Scientist: What is the target, and where does the binder sit?

Colleague: It is RelE, an addiction module toxin from Mycobacteriaceae. The binder, a nanobody, is modelled against a largely helical face and its neighbouring loops. Every structure and outcome here is a prediction, with no binding measurement behind it.

Scientist: The target sequence is: MTSQRRIIFEGEALTLYAVETKECVCEVEEWLDGLDDIAFAGFEARFAHLCTIGHLRATGQWRFLDEAVFEIKVHAGPGYRLYMLRDGKDFTATHGRKRPDDSKVKREIKKAVKIFGQHKRGEL

The starting nanobody is: QVQLQESGGGLVQPGGSLRLSCAASGDVSSIEFMGWYRQSPGKQRELVATINTNGYTYHVYSVKGRFTISRENAKNAWYLQMNSLKPEDTGVYYCHANLEDGRDSWGQGTQVTVSS

Predicted starting complex, target first:
């Protein structure tokens, strides 16, 4: 009840979660469901590989940003990014969006840290 | 750039089997992992199975024990053996490759229809 997370993908190496609000809303899952089929499938492929193996090999698939924040990258259409934090052996996703300009990446890091902090404090 | 071509789809009765093949050409050394997806009308393309270059596989729950993804190491090909087919398996099946630059490559799809 107080740990408000939804399983996005569960594999042998780790689980990818996404934050939930106290109203049981998972904005990450809703965002993923709103993607076109190619972009959605691109994320699903990355989730399967990440959760089964424990990492993605290429920087075109994901990267570490700062403050424990990672991004998973999908290049379909305008390009998409899913932001997540390492959470023990697992990851917890905070939000997704279309690819930002490079100048806005710091804002996405701050947003991810804020959402994750709110999640840890039970404040979503 | 990588081009993918599926083959092996068709009409089959429930309980039957099909084997899908995917042939890759172009910059095939750039492939990091590959897989099969399927799409029913009005739904998003959904994962069926994946395999990486080390041979580690993943199968979604709904096909586990019935479908097997495999790769032929000496060729630029991978396969989906589909056994005990059900009407729910009907759809267009796409092969997929994820490349080292992060891009995805998709085939044009092959129809699988499971109907009596």
């Amino acid at each position: 009840m107080t740990s408000q997370r939804r399983i996005i993908f569960e594999g042998e190496a780790l689980t990818l979660y996404a934050v939930e609000t106290k109203e049981c809303v998972c904005e990450v899952e809703e965002w993923l469901d709103g993607l076109d089929d190619i972009a959605f499938a691109g994320f699903e492929a990355r989730f399967a590989h990440l959760c089964t193996i424990g990492h993605l090999r290429a920087t075109g698939q994901w990267r570490f940003l700062d403050e424990a924040v990672f991004e998973i990258k999908v290049h379909a259409g305008p390009g998409y990014r899913l932001y997540m934090l390492r959470d023990g052996k697992d990851f917890t996703a905070t939000h997704g969006r279309k690819r930002p300009d490079d100048s806005k990446v710091k804002r996405e890091i701050k947003k991810a840290v804020k959402i994750f902090g709110q999640h840890k404090r039970g404040e979503l | 750039q990588v081009q993918l071509q599926e083959s092996g789809g068709g009409l089959v009765q429930p309980g039957g089997s099909l084997r899908l093949s995917c042939a890759a050409s172009g910059d095939v050394s750039s492939i990091e992992f590959m897989g099969w997806y399927r799409q029913s009308p009005g739904k998003q393309r959904e994962l069926v199975a994946t395999i990486n270059t080390n041979g580690y596989t993943y199968h979604v729950y709904s096909v586990k024990g019935r479908f097997t993804i495999s790769r032929e190491n000496a060729k630029n090909a991978w396969y989906l053996q589909m056994n005990s087919l059900k009407p729910e398996d009907t759809g267009v099946y796409y092969c997929h490759a994820n490349l080292e630059d992060g891009r995805d490559s998709w085939g044009q799809g092959t129809q699988v229809t499971v109907s009596s």

Numbering runs sequentially along each chain, not by an antibody scheme. What does G102Y do in the binder's CDR3?

Colleague: The glycine's backbone hydrogen-bonds to target R46. Predicted affinity decreases sharply with tyrosine. The mutant has no reliable pose, so it is only a guess that the loop cannot accommodate a rigid ring here.

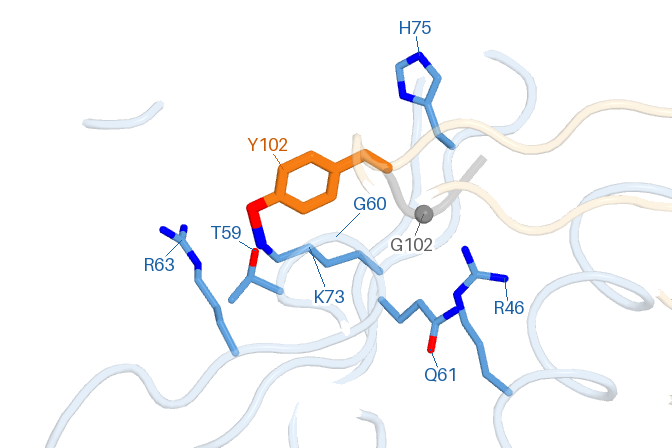
G102Y near target R46, Q61 and H75, with the old side chain gray, the new one orange and target residues blue. The close-ups each come from a single predicted structure, whose polar contacts are dashed; some don't hold up in repeat predictions, and the text doesn't count them.

Scientist: And E100K, in the same loop?

Colleague: E100 only grazes target A58 and G60. The charge reversal is predicted to be tolerated. Lysine grazes the same residues, which may explain why little changes. The starting design remains the incumbent.

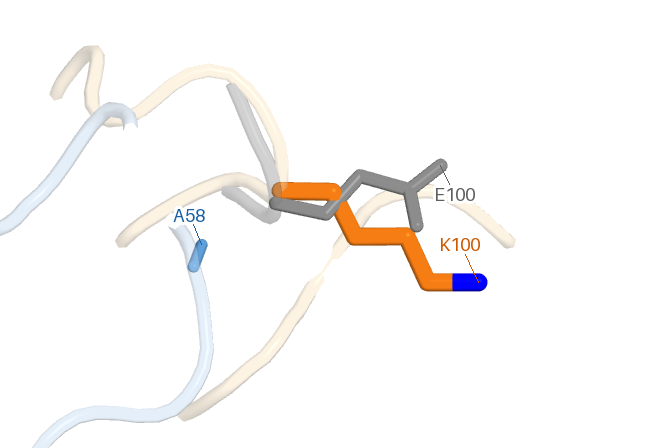
E100K beside target A58.

Scientist: What about E32R/R103H?

Colleague: E32, in CDR1, forms a salt bridge with target R57, while R103, in CDR3, brushes target H75. This mutant underperforms in silico. H103 packs against H75, but R32 puts a positive charge beside R57. Repulsion is the likely cost, although neither substitution is tested alone.

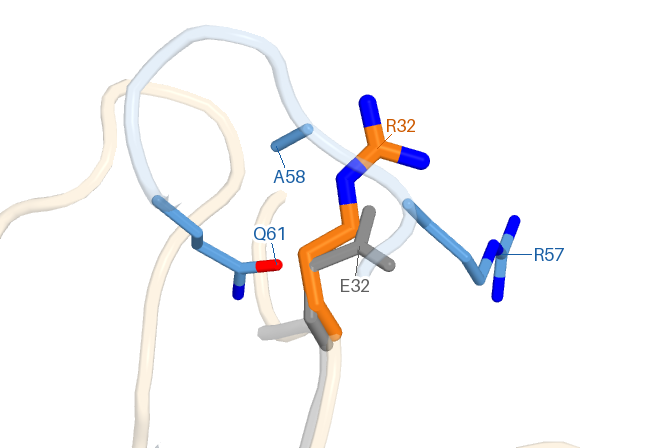
E32R with target R57, A58 and Q61.

Scientist: How does E32D/Y56K fare?

Colleague: It shortens the acid paired with target R57 and replaces a CDR2 tyrosine resting on target I53. Predicted affinity increases, making this the incumbent. D32 keeps the bridge, packs against R57 and hydrogen-bonds to target Q61. K56 lies along target T52 and I53 and pairs with target E12. Binder E100 also gains a bridge to R57, though the framework loses some polar contacts. Better charge pairing plausibly helps, but the credit cannot be divided.

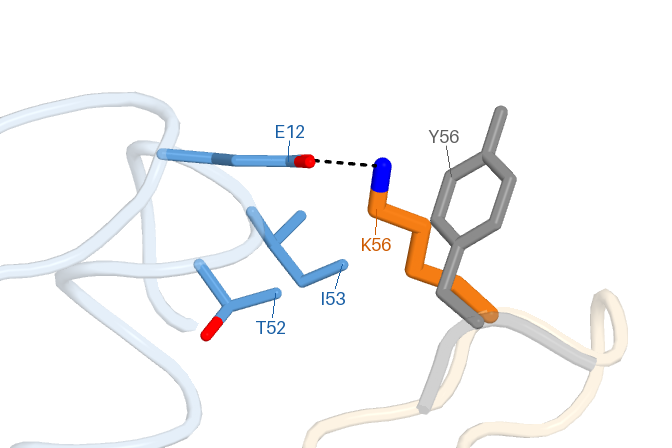
Y56K with target E12, T52 and I53.

Scientist: What happens with Y58E in CDR2?

Colleague: The tyrosine packs against target F9, and the substitution is predicted to be damaging. Glutamate contacts and hydrogen-bonds to target T52 instead, apparently a poor exchange for ring-to-ring packing.

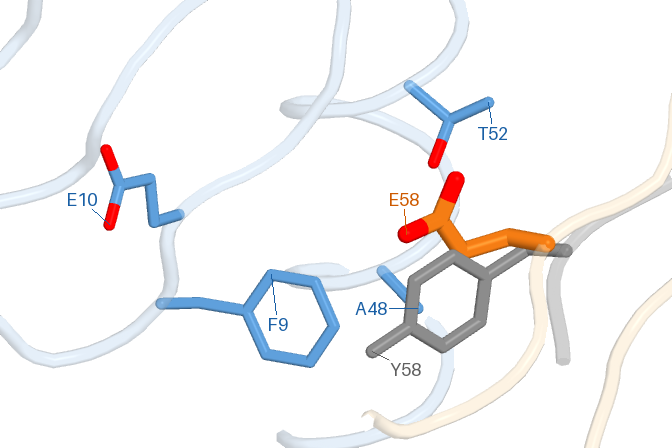
Y58E with target F9, E10, A48 and T52.

Scientist: And N98D/E100K in CDR3?

Colleague: N98 rests on and hydrogen-bonds to target Q61, and E100 now pairs with target R57. Predicted affinity decreases. D98 forms a bridge to target R46, but binder D104 loses its own, and K100 sits near the like charge of R57. The lysine tolerated earlier may cost more in this setting, though N98D could also be responsible.

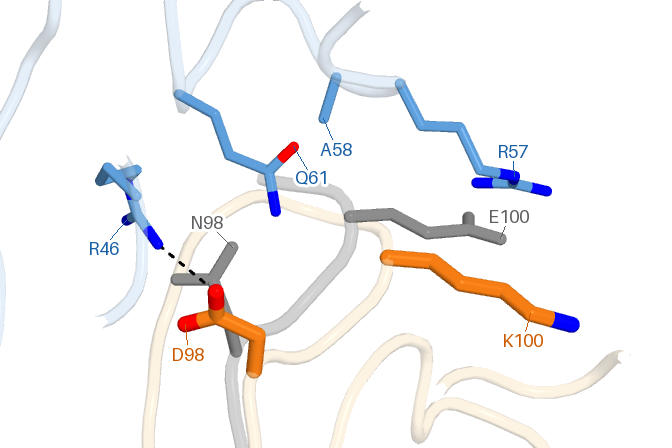
N98D/E100K with target R46, R57, A58 and Q61.

Scientist: What if two CDR3 acids grow longer, in D101E/D104E?

Colleague: D101 skims target G60 and H75, and D104 pairs with target R46. The pair underperforms in silico. Both glutamates keep those contacts, but binder N98 loses its hydrogen bond to target Q61 and framework contacts shift. The added length may unsettle the loop.

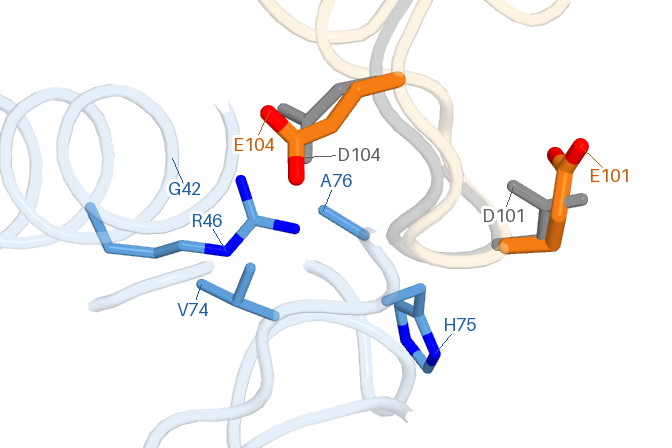
D101E/D104E with target G42, R46, V74, H75 and A76.

Scientist: What does D32L do?

Colleague: It removes the aspartate that engages target R57 and Q61. Predicted affinity decreases. Leucine barely reaches this patch, and binder E100 loses its bridge to R57 too, suggesting that the aspartate helps organize the surrounding polar contacts.

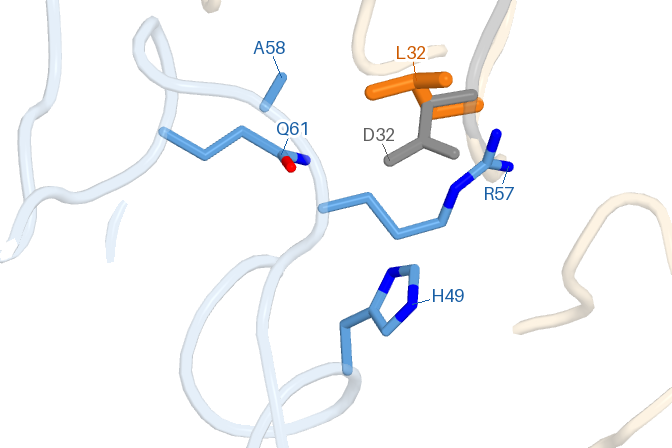
D32L with target H49, R57, A58 and Q61.

Scientist: And F33L/Y58L?

Colleague: F33, in CDR1, covers target A45 and H49, while Y58 meets target F9. Replacing both rings is predicted to be severely damaging. L33 keeps H49 but loses A45, and L58 packs against F9 and target T52. Leucines probably cover these surfaces less well, and new CDR3 hydrogen bonds do not compensate. Either substitution could dominate.

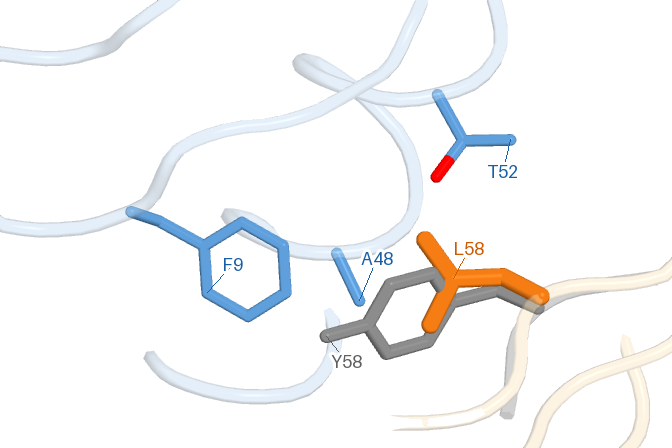
Y58L with target F9, A48 and T52.

Scientist: How about D32Y?

Colleague: Again the starting point is the aspartate contacting target R57 and Q61. Tyrosine underperforms the incumbent in silico. It packs against target H49 and R57 and keeps a hydrogen bond to Q61, but the salt bridge goes, as does binder F33's contact with target A45. The added packing seemingly does not repay those losses.

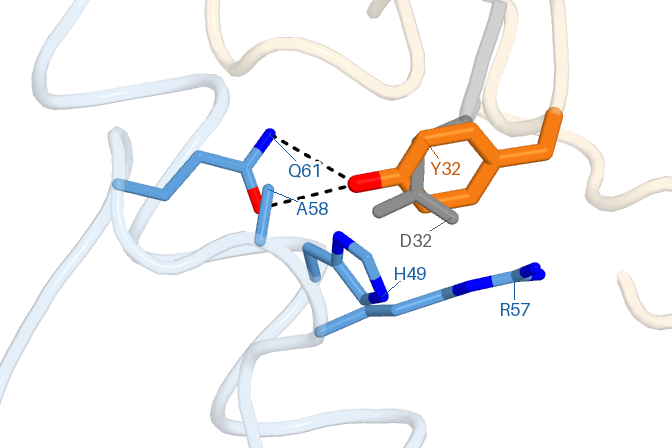
D32Y with target H49, R57, A58 and Q61.

Scientist: What about D101L?

Colleague: D101 has only glancing contact with target G60 and H75. Predicted affinity decreases steeply. Leucine just grazes G60, and the contacts do not explain so large an effect. The aspartate might support the loop's shape or complement this basic region from a distance.

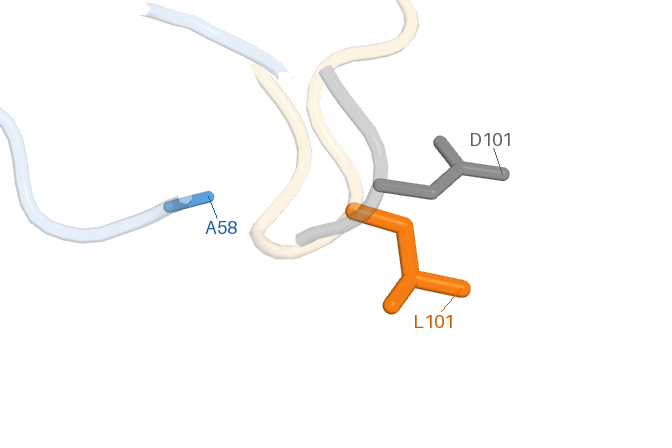
D101L near target A58.

Scientist: And D32V/N98Q?

Colleague: Both original residues hydrogen-bond to target Q61, and D32 also pairs with target R57. The combination is predicted to be tolerated, and the incumbent stays. V32 merely packs against R57, and binder E100 loses its bridge. The longer Q98, however, hydrogen-bonds to target R46, Q61 and the A45 backbone, so gains there may offset the lost charge pairing.

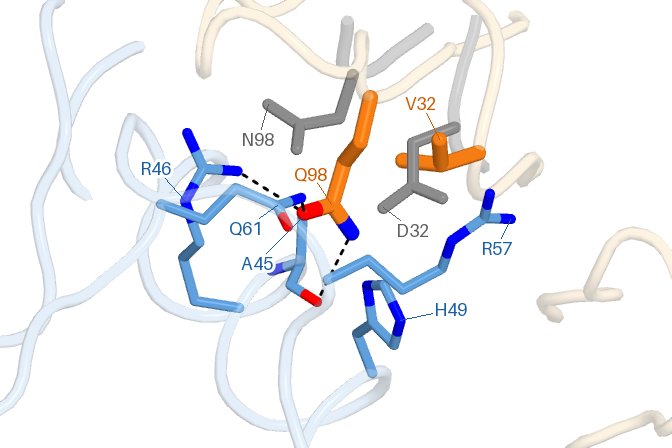
D32V/N98Q with target A45, R46, H49, R57 and Q61.

Scientist: What comes of D32L/K56R?

Colleague: D32 engages target R57 and Q61, while K56 pairs with target E12 and lies against T52 and I53. The mutant underperforms badly in silico. No dependable pose emerges from which to read contacts. D32L alone is already unfavorable, and arginine may add to the damage.

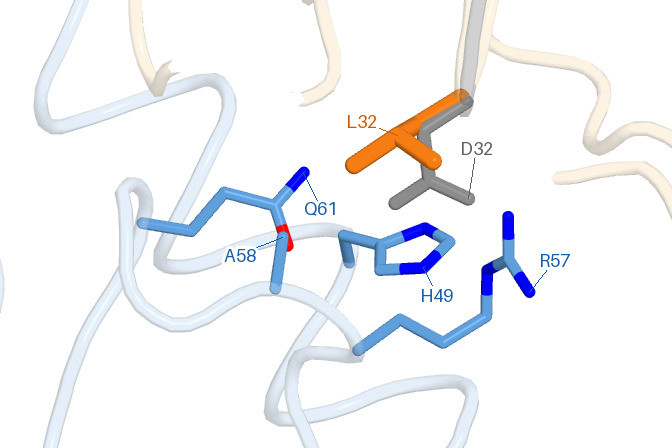
D32L near target H49, R57, A58 and Q61, with the mutant laid onto the earlier design's pose.

Scientist: What does D104E do by itself?

Colleague: D104 forms the salt bridge to target R46, and lengthening it is predicted to be damaging. Here glutamate only brushes R46 and its neighbours, and binder N98 loses its hydrogen bond to target Q61. D101E/D104E loses that bond too while keeping the bridge, so a disturbed loop fits both results better than a broken bridge alone.

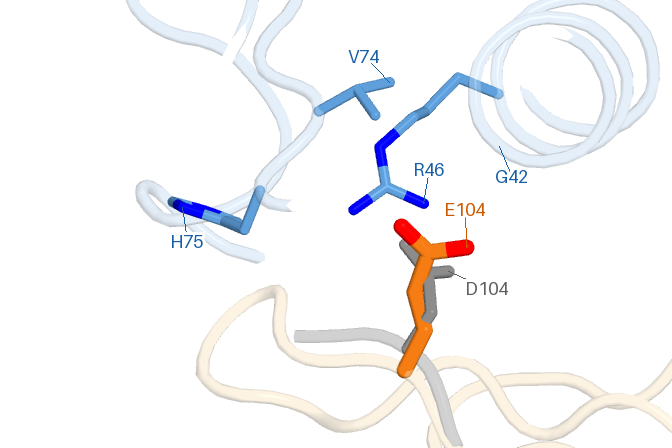
D104E with target G42, R46, V74 and H75.

Scientist: And Y58G/E100Q?

Colleague: Y58 packs against target F9, and E100 pairs with target R57. Predicted affinity decreases. Both contacts disappear, along with binder K56's bridge to target E12 and binder L47's backbone bond to target E44. Losing the ring, the charge or both probably loosens the fit.

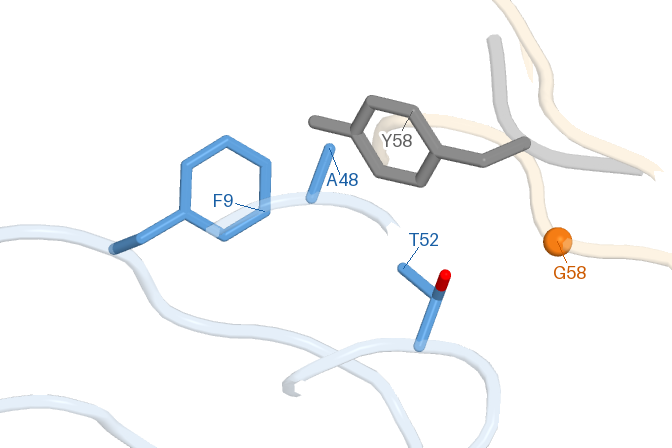
Y58G with target F9, A48 and T52.

Scientist: How does N52A/N98A fare?

Colleague: N52, in CDR2, by now barely meets target H49 and I53, while N98 hydrogen-bonds to target Q61. The double substitution outperforms in silico and becomes the incumbent. A52 packs against I53, and although A98 hardly reaches Q61, binder L99 now bonds to it through the backbone. Smaller side chains may let the loops settle closer, but their separate effects are unknown.

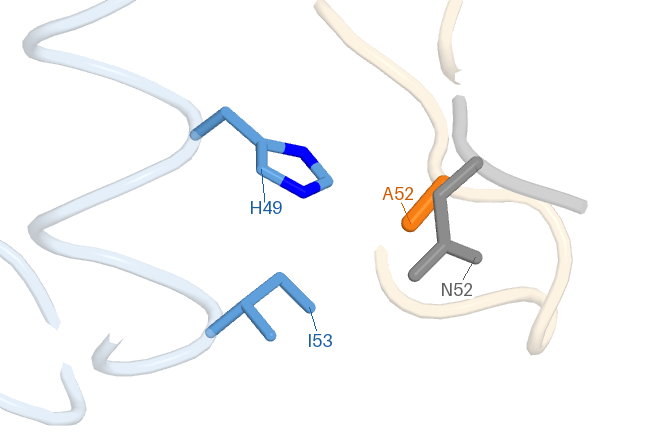
N52A with target H49 and I53.

Scientist: What about T50L in CDR2?

Colleague: The threonine makes only faint contact with target A48. Leucine is predicted to be advantageous and is carried forward. It packs against target A45 and H49, while binder F33 gains contact with target R46 and binder A52 with H49. Some framework contacts are lost, but the larger nonpolar side chain probably fills spare room against the helix.

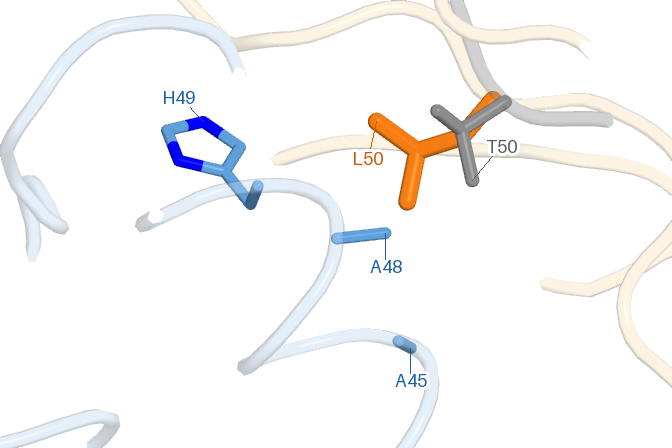
T50L with target A45, A48 and H49.

Scientist: And Y58F/G102R?

Colleague: Y58 now rests on target F9 and A48, and G102's backbone hydrogen-bonds to target R46 and H75. Predicted affinity is essentially unchanged, so the incumbent stays. F58 keeps the packing, suggesting the hydroxyl is dispensable. R102 loses the backbone bonds and only grazes H75. Its flexibility may let it fit where tyrosine does not, though the surrounding design also differs.

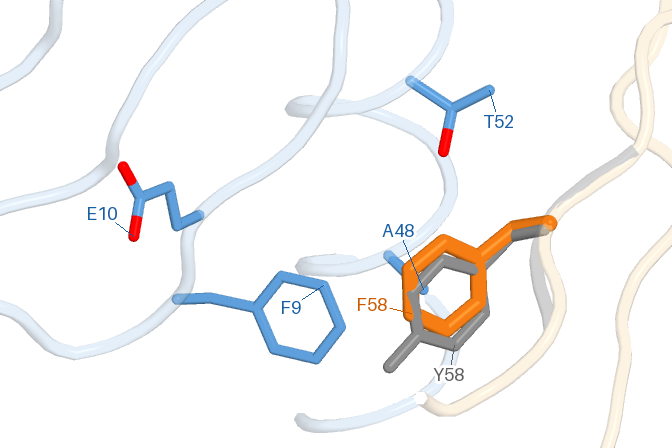
Y58F with target F9, E10, A48 and T52.

Scientist: Which design is best overall?

Colleague: The one carrying E32D/T50L/N52A/Y56K/N98A. It greatly outperforms the starting nanobody in silico, and its interface is predicted with confidence.

Its sequence is: QVQLQESGGGLVQPGGSLRLSCAASGDVSSIDFMGWYRQSPGKQRELVALIATNGKTYHVYSVKGRFTISRENAKNAWYLQMNSLKPEDTGVYYCHAALEDGRDSWGQGTQVTVSS

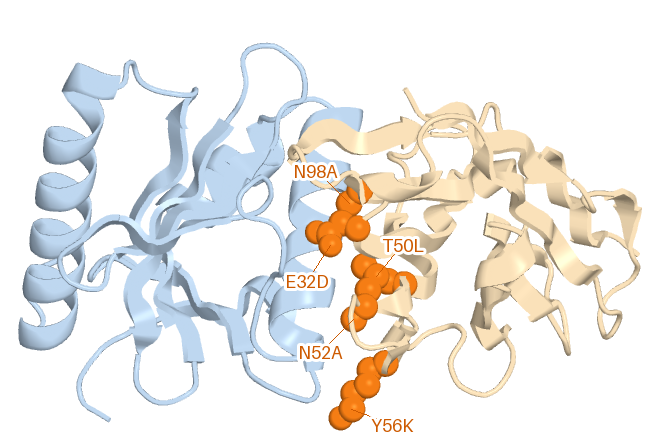
The final complex, with the target pale blue, the binder pale orange and side chains that differ from the start as orange spheres.

Scientist: So what does this target want from a binder?

Colleague: The predictions favor close nonpolar packing along its helix, with acids facing its arginines. Binder F33, L50 and the small A52 cover target A45, H49 and I53, while an aromatic ring at binder position 58 meets target F9 and A48. Binder D32 pairs with target R57 and bonds to Q61, and binder D104 pairs with target R46.

Alanine at binder position 98 accompanies a backbone bond from L99 to target Q61. Binder K56 ends up against target I53 without its bridge to E12, so that bridge appears optional. Framework residues Y37, Q44, R45, L47 and W106 hold the target's helix from D37 to A45, though no substitution tests them.

The predictions argue against positive charge close to target R57, against replacing binder D32 without compensation, and against removing the ring at position 58. In CDR3, they favor keeping aspartate at 104, avoiding tyrosine at 102, and retaining D101 even though it hardly touches the target.